# Binder variants against the FdxN element excision controlling factor protein

The target is the FdxN element excision controlling factor protein from Cyanophyceae.

Target sequence: MDTIAQYYSIIYPILKEYADLPYRFGEVQRRLIVSDDKTHYFFMTWGWERGTRIHGCIVHLEVVGDKVWIHEDGLEDGIADDLLRAGIPPEKIVLGFHPPEVRPYTGFAVG

Starting minibinder: SSYYYSPELAEIFEELVEVVRKFKAGELSKEETLKRLEEIEEKLANIGKAEKNLHRQHETITKNFKKFVLQ

Predicted structure:
């Protein structure tokens, strides 16, 4: 199983579980969208909440080489801990939503 | 989109990035850097925790960079 397929077997169930959670606002959609080559994962939300337009990306992950890049992480507890618990080590995770200057100090990979 | 964003947290983080960049470029002394990192720690302690994950990561980055400066 190649690296992309291995990460898909880990990442897809994690994000699908978040996307399948029931939400208390019935006019808001949340969907997991995966690129055809399985290198990009988008956990998206859109709709209306109390008259306010909602549209955005909650989580964006990308598989680049042997690493998982987190480009967006809007989960309250973050997605990185879920990846760690599933067996992806910190040296294979990049917090891409932080600028390069601070990545050496995150406890995760620099790139 | 906007419910995961705090202007206050973003502003503190911009300061943290600037402090890291300036210290590594030799534009801040060790003492000046540590003082600004302590101010950042205080600001983080005094704001709300609506963005718990990002807040925690900013605290971790500040702590780890402070350790780097002290070595």
């Amino acid at each position: 199983m190649d690296t992309i397929a291995q990460y898909y077997s880990i990442i897809y169930p994690i994000l699908k579980e978040y996307a399948d959670l029931p939400y208390r606002f019935g006019e808001v959609q949340r969907r997991l969208i995966v690129s055809d080559d399985k290198t990009h994962y988008f956990f998206m939300t859109w709709g209306w909440e109390r008259g306010t337009r909602i549209h955005g990306c909650i989580v964006h992950l990308e598989v680049v080489g042997d690493k998982v890049w987190i480009h967006e992480d809007g989960l309250e507890d973050g997605i990185a801990d879920d990846l760690l618990r599933a067996g992806i080590p910190p040296e294979k995770i990049v917090l891409g939503f932080h600028p390069p200057e601070v990545r050496p100090y995150t406890g995760f990979a620099v790139g | 989109s906007s419910y995961y964003y705090s202007p206050e947290l973003a502003e503190i983080f911009e300061e943290l990035v600037e402090v890291v960049r300036k210290f590594k470029a030799g534009e801040l002394s060790k003492e000046e850097t540590l003082k600004r990192l302590e101010e950042i720690e205080e600001k983080l302690a005094n704001i709300g925790k609506a963005e718990k994950n990002l807040h925690r990561q900013h605290e971790t980055i500040t702590k780890n960079f402070k350790k780097f400066v002290l070595q």

All structures and outcomes here are computed predictions, untested by experiment.

## L54K/H58Y

Taken together, L54K/H58Y appears to favor binding strongly in the prediction. In the binder's third helix, L54 lies against target F97, whereas K54 makes no lasting contact. H58 only grazes target H98, but Y58 packs against it. The larger ring plausibly supplies the gain, though neither change is isolated. This variant becomes the parent sequence.

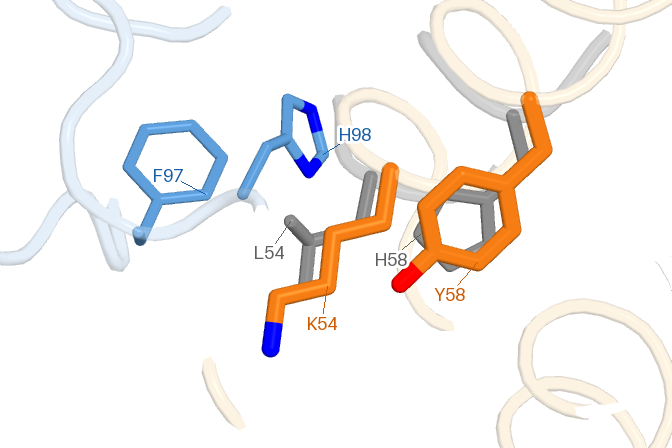
H58Y and L54K beside target F97 and H98, with old side chains gray, new ones orange and target residues blue. Only one of the repeated predictions is pictured each time, with dashes for its possible hydrogen bonds; the discussion ignores those that don't recur across predictions.

## F13E/R56S/F65Y

Following F13E/R56S/F65Y, predicted binding is reduced, and the parent sequence stays. F13, in the binder's first helix, covers target H98, P99 and V102. Glutamate hydrogen-bonds to H98 and keeps P99 but loses V102, probably a poor trade on a largely nonpolar patch. Binder position 56 has no steady partner before or after, and Y65 rests on target Y105 as F65 does.

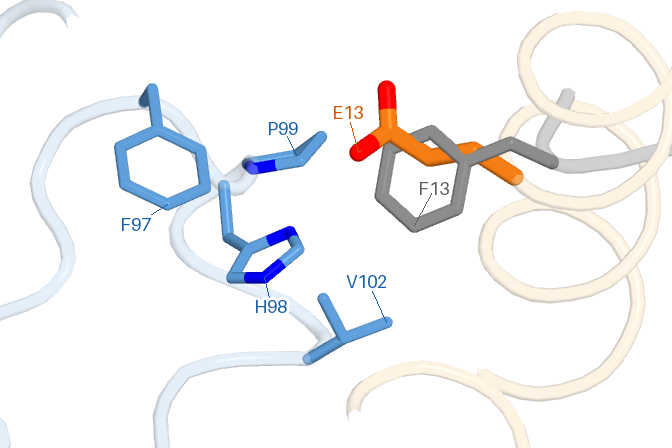
F13E beside target F97, H98, P99 and V102.

## K52L/Y58D

The K52L/Y58D variant shows greatly reduced predicted binding and is dropped. In the parent sequence, K52 lies against target E76, and Y58 against target H98. The variant cannot be placed reliably, so its contacts are unknown. Removing a positive charge and adding a negative one may suit this acidic site badly.

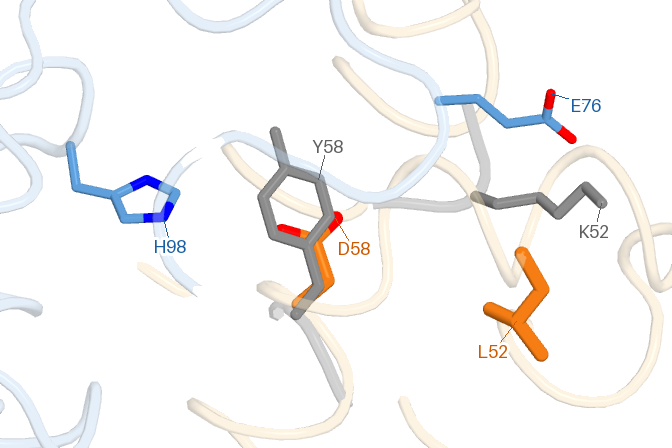
K52L and Y58D, overlaid on the parent's pose, with target E76 and H98.

## E18D/K54Y

E18D/K54Y makes predicted binding weaker, so the parent sequence stands. Unlike K54, binder Y54 hydrogen-bonds to the backbone of target D73 and meets F97. Position 18, in the first helix, holds no contact either way, while binder K24 loses its packing against target Y105. These contacts do not readily explain the decline.

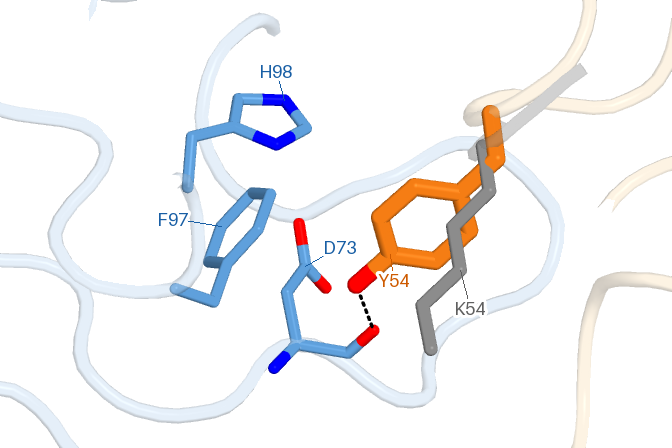
K54Y beside target D73, F97 and H98.

## F13L/K52L/N64E

As a set, F13L/K52L/N64E is predicted to disfavor binding heavily and is discarded. No dependable complex emerges. The changes shrink binder F13 over target H98, P99 and V102, remove the lysine beside target E76, and replace binder N64, which hydrogen-bonds to the backbone of target Y105. Glutamate cannot donate a hydrogen bond as asparagine can, but any of these changes could be responsible.

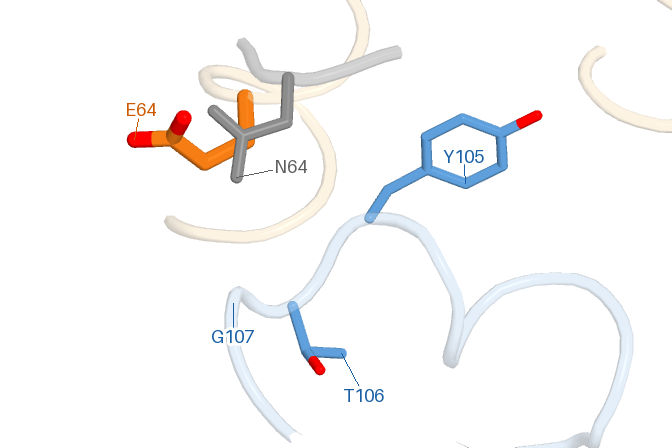
N64E beside target Y105, T106 and G107.

## S2N/K24G/K54L

After S2N/K24G/K54L, computed binding falls sharply, and the parent sequence is retained. The variant's placement is uncertain. In the parent, neither loop residue S2 nor K54 holds the target, but K24 hydrogen-bonds to and lies against target Y105. Glycine removes that side chain and may loosen the first helix, making K24G the likeliest suspect.

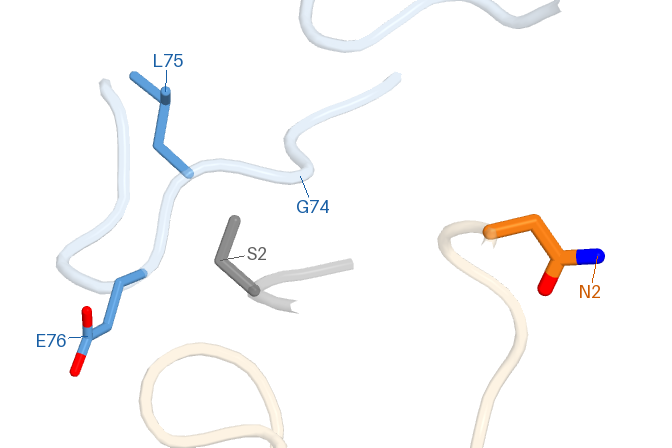
S2N, overlaid on the parent's pose, with target G74, L75 and E76.

## S2E/Y58W

The S2E/Y58W variant shows much poorer modelled binding and is set aside. It has no trustworthy arrangement on the target. Binder S2 has no steady contact to lose, whereas Y58 sits against target H98. Tryptophan may be too bulky there, although the added negative charge could also matter.

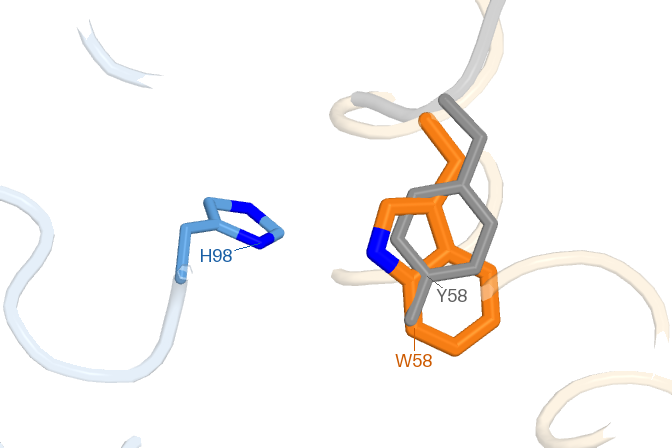
Y58W beside target H98.

## Y3G/F65I

Y3G/F65I makes predicted binding far weaker and is not kept. In the parent sequence, loop residue Y3 does not engage the target, while F65 in the third helix meets target Y105. Without a credible new complex, we can only infer that isoleucine replaces the ring poorly, or that glycine unsettles the binder.

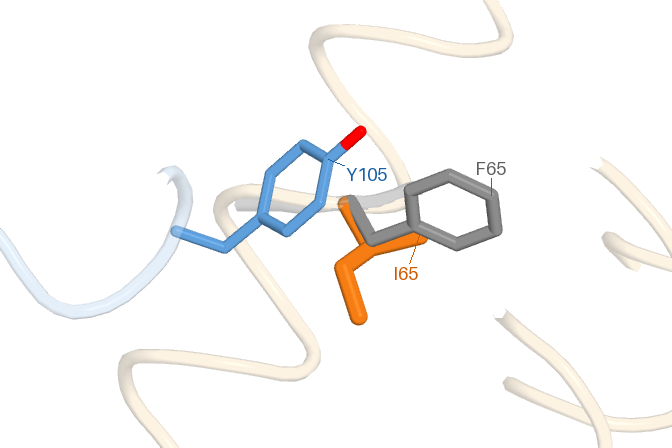
F65I beside target Y105.

## Y3L/N53F/T60Y

In combination, Y3L/N53F/T60Y appears to disfavor binding in the model, leaving the parent sequence in place. Binder position 3 stays unengaged. In the third helix, F53 keeps the backbone hydrogen bond with target E76 and reaches A80 and L95, but loses asparagine's bond to target D73. Y60 packs against target T106, which T60 only brushes. Binder R56 gains a salt bridge to target D81, and binder Q57 shifts from target F97 toward L95 and T106. The added contacts apparently do not repay the disturbance.

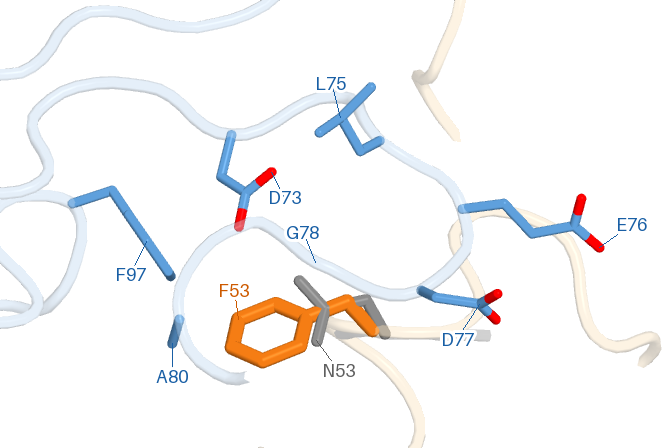
N53F beside target D73, E76, D77, G78 and A80.

## S2N/Y3F

Following S2N/Y3F, predicted binding is essentially unaltered, and the parent sequence stays. Neither loop position holds the target before or after, which fits the result. Binder K24 also stops packing against target Y105, suggesting that this packing alone matters little.

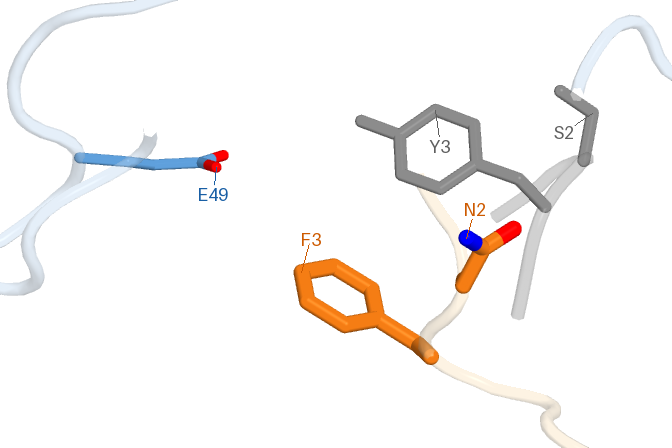
Y3F and S2N, with the parent overlaid on the new pose and target E49 drawn.

## Y3F/V20N

The Y3F/V20N variant shows a large loss of predicted binding and is dropped. Its position on the target is unresolved. Since Y3F is tolerated alongside S2N, suspicion falls on V20N in the first helix. Valine only skims target E101, V102 and Y105, but a polar replacement may disrupt the nonpolar packing that supports this face of the binder.

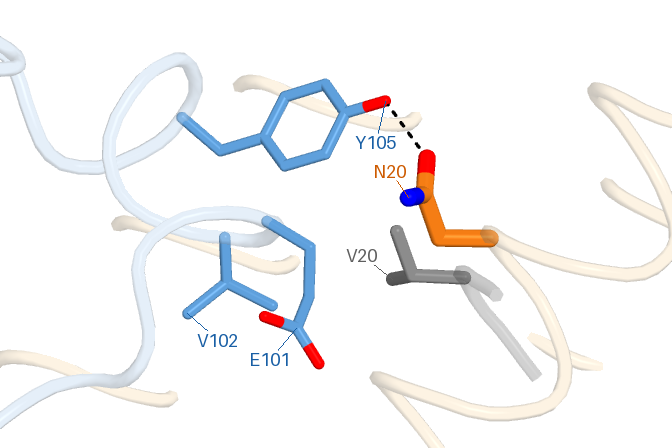
V20N beside target E101, V102 and Y105.

## I47A/K54Y/T60I

I47A/K54Y/T60I makes predicted binding stronger and becomes the parent sequence. Where K54 has no steady partner, Y54 hydrogen-bonds to the backbone of target D73 and packs against D73 and F97. Binder R56 gains a salt bridge to target D81. Loop position 47 stays unengaged, and I60, like T60, only brushes target Y105 and T106.

The tyrosine is a tempting explanation, yet it makes similar contacts in E18D/K54Y, which fares worse. The accompanying changes evidently matter in ways their own contacts do not reveal.

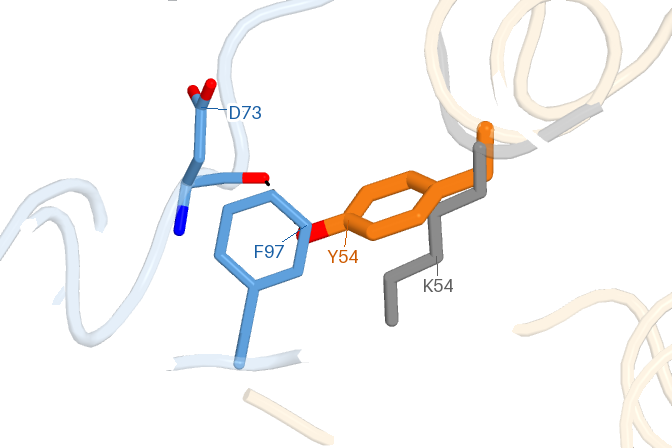
K54Y beside target D73 and F97.

## F13N/F65N

As a pair, F13N/F65N is predicted to disfavor binding severely and is discarded. The variant finds no reliable placement. It removes the binder ring covering target H98, P99 and V102 along with the ring against target Y105, and small polar amides probably cannot replace that surface.

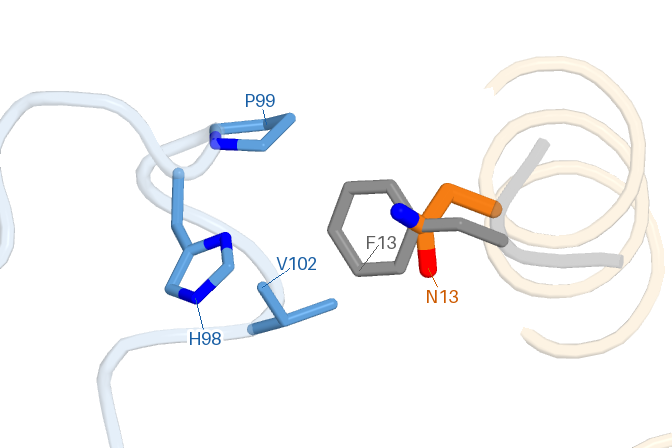
F13N, overlaid on the parent's pose, with target H98, P99 and V102.

## N53H/Y54M

With N53H/Y54M, computed binding is reduced, so the parent sequence stands. Binder H53 keeps asparagine's contacts, packs against target D73 and adds hydrogen bonds to the backbone of D73 and L75. M54 retains target F97 but loses tyrosine's hold on D73. Binder K52 also trades its salt bridge with target D77 for packing against E76. Those losses may outweigh what histidine adds.

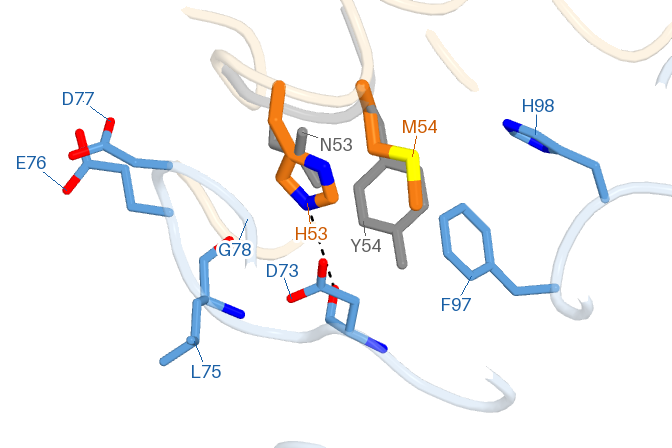
N53H and Y54M beside target D73, L75, E76, D77 and F97.

## F13V/R21F/R56L

The F13V/R21F/R56L variant shows much weaker predicted binding and is not kept. V13 retains only target P99 from the patch that F13 covers. Binder R21, in the first helix, and R56 form salt bridges with target E101 and D81 respectively, and their replacements find no lasting partners. Binder N53 also loses its backbone bond to target E76. New packing from binder L16, V17 and Q57 seemingly cannot compensate.

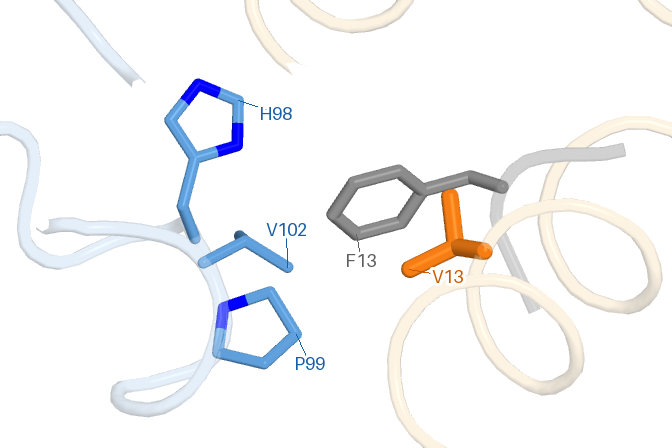
F13V beside target H98, P99 and V102.

## S1N/R21A/Q57I

S1N/R21A/Q57I makes modelled binding far weaker and is set aside. Binder position 1 is unengaged either way, and A21 gives up the salt bridge to target E101. Q57 lies against target F97 and hydrogen-bonds to H98, whereas isoleucine, lacking a polar group, meets target L95 and T106. Binder K52 loses its bridge to target D77, and binder I61 its contact with target H98. The lost polar interactions are a plausible cause.

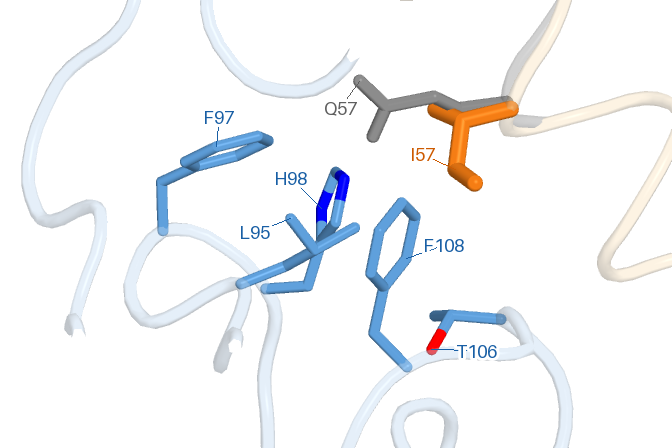
Q57I beside target L95, F97, H98 and T106.

## K24L/Y54L/L70K

Taken together, K24L/Y54L/L70K appears to disfavor binding in the prediction, and the parent sequence stays. The new leucines cannot make the side-chain hydrogen bonds from binder K24 to target Y105 and from binder Y54 to target D73, and they only graze target Y105 and F97. Position 70, late in the third helix, holds no contact either way.

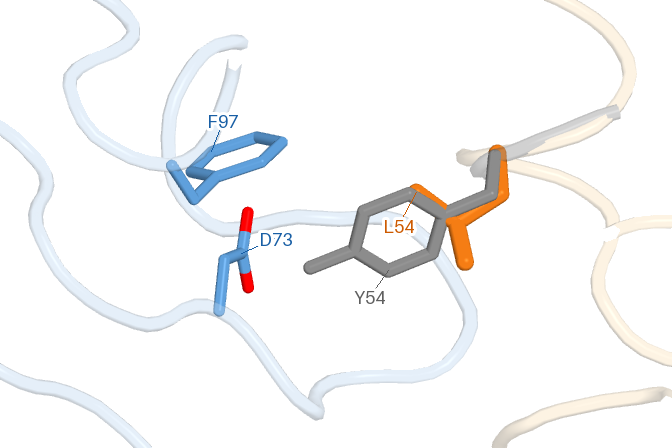
Y54L beside target D73 and F97.

## What this target wants from a binder

The best design is I47A/L54Y/H58Y/T60I relative to the start, with far stronger predicted binding and a confidently modelled interface.

Final sequence: SSYYYSPELAEIFEELVEVVRKFKAGELSKEETLKRLEEIEEKLANAGKAEKNYHRQYEIITKNFKKFVLQ

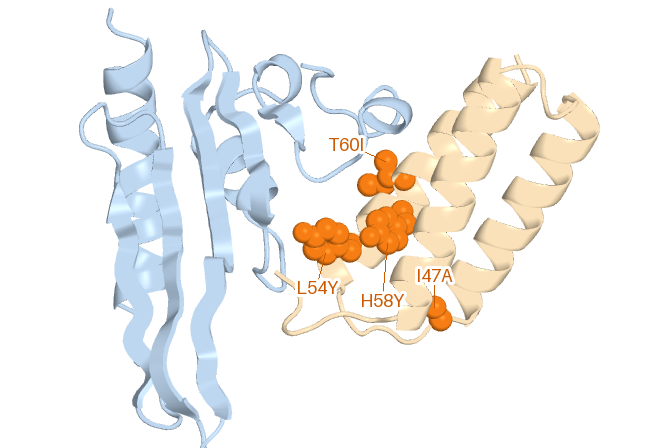
The whole final complex, with the target pale blue, the binder pale orange and side chains that differ from the start as orange spheres.

The predictions favor broad aromatic and nonpolar cover of the target from F97 to T106. Binder F13 and I61 share target H98 and V102, binder Y58 adjoins target H98, and binder F65 and F68 meet target Y105. Tyrosine at binder position 54 spans target D73 and F97, though it comes out ahead only alongside I47A/T60I.

They also favor positive charges at binder R21, K52 and R56, opposite target E101, D77 and D81. Hydrogen bonds complete the fit, from binder Q57 to target H98, binder K24 and N64 to target Y105, and the backbone of binder N53 to target E76.

In the binder, the predictions argue against small or polar replacements for F13 and F65, asparagine at 20, aspartate or tryptophan at 58, rings at 53, and nonpolar substitutes for the charged and hydrogen-bonding side chains. Every variant combines changes, so each of these preferences remains an inference.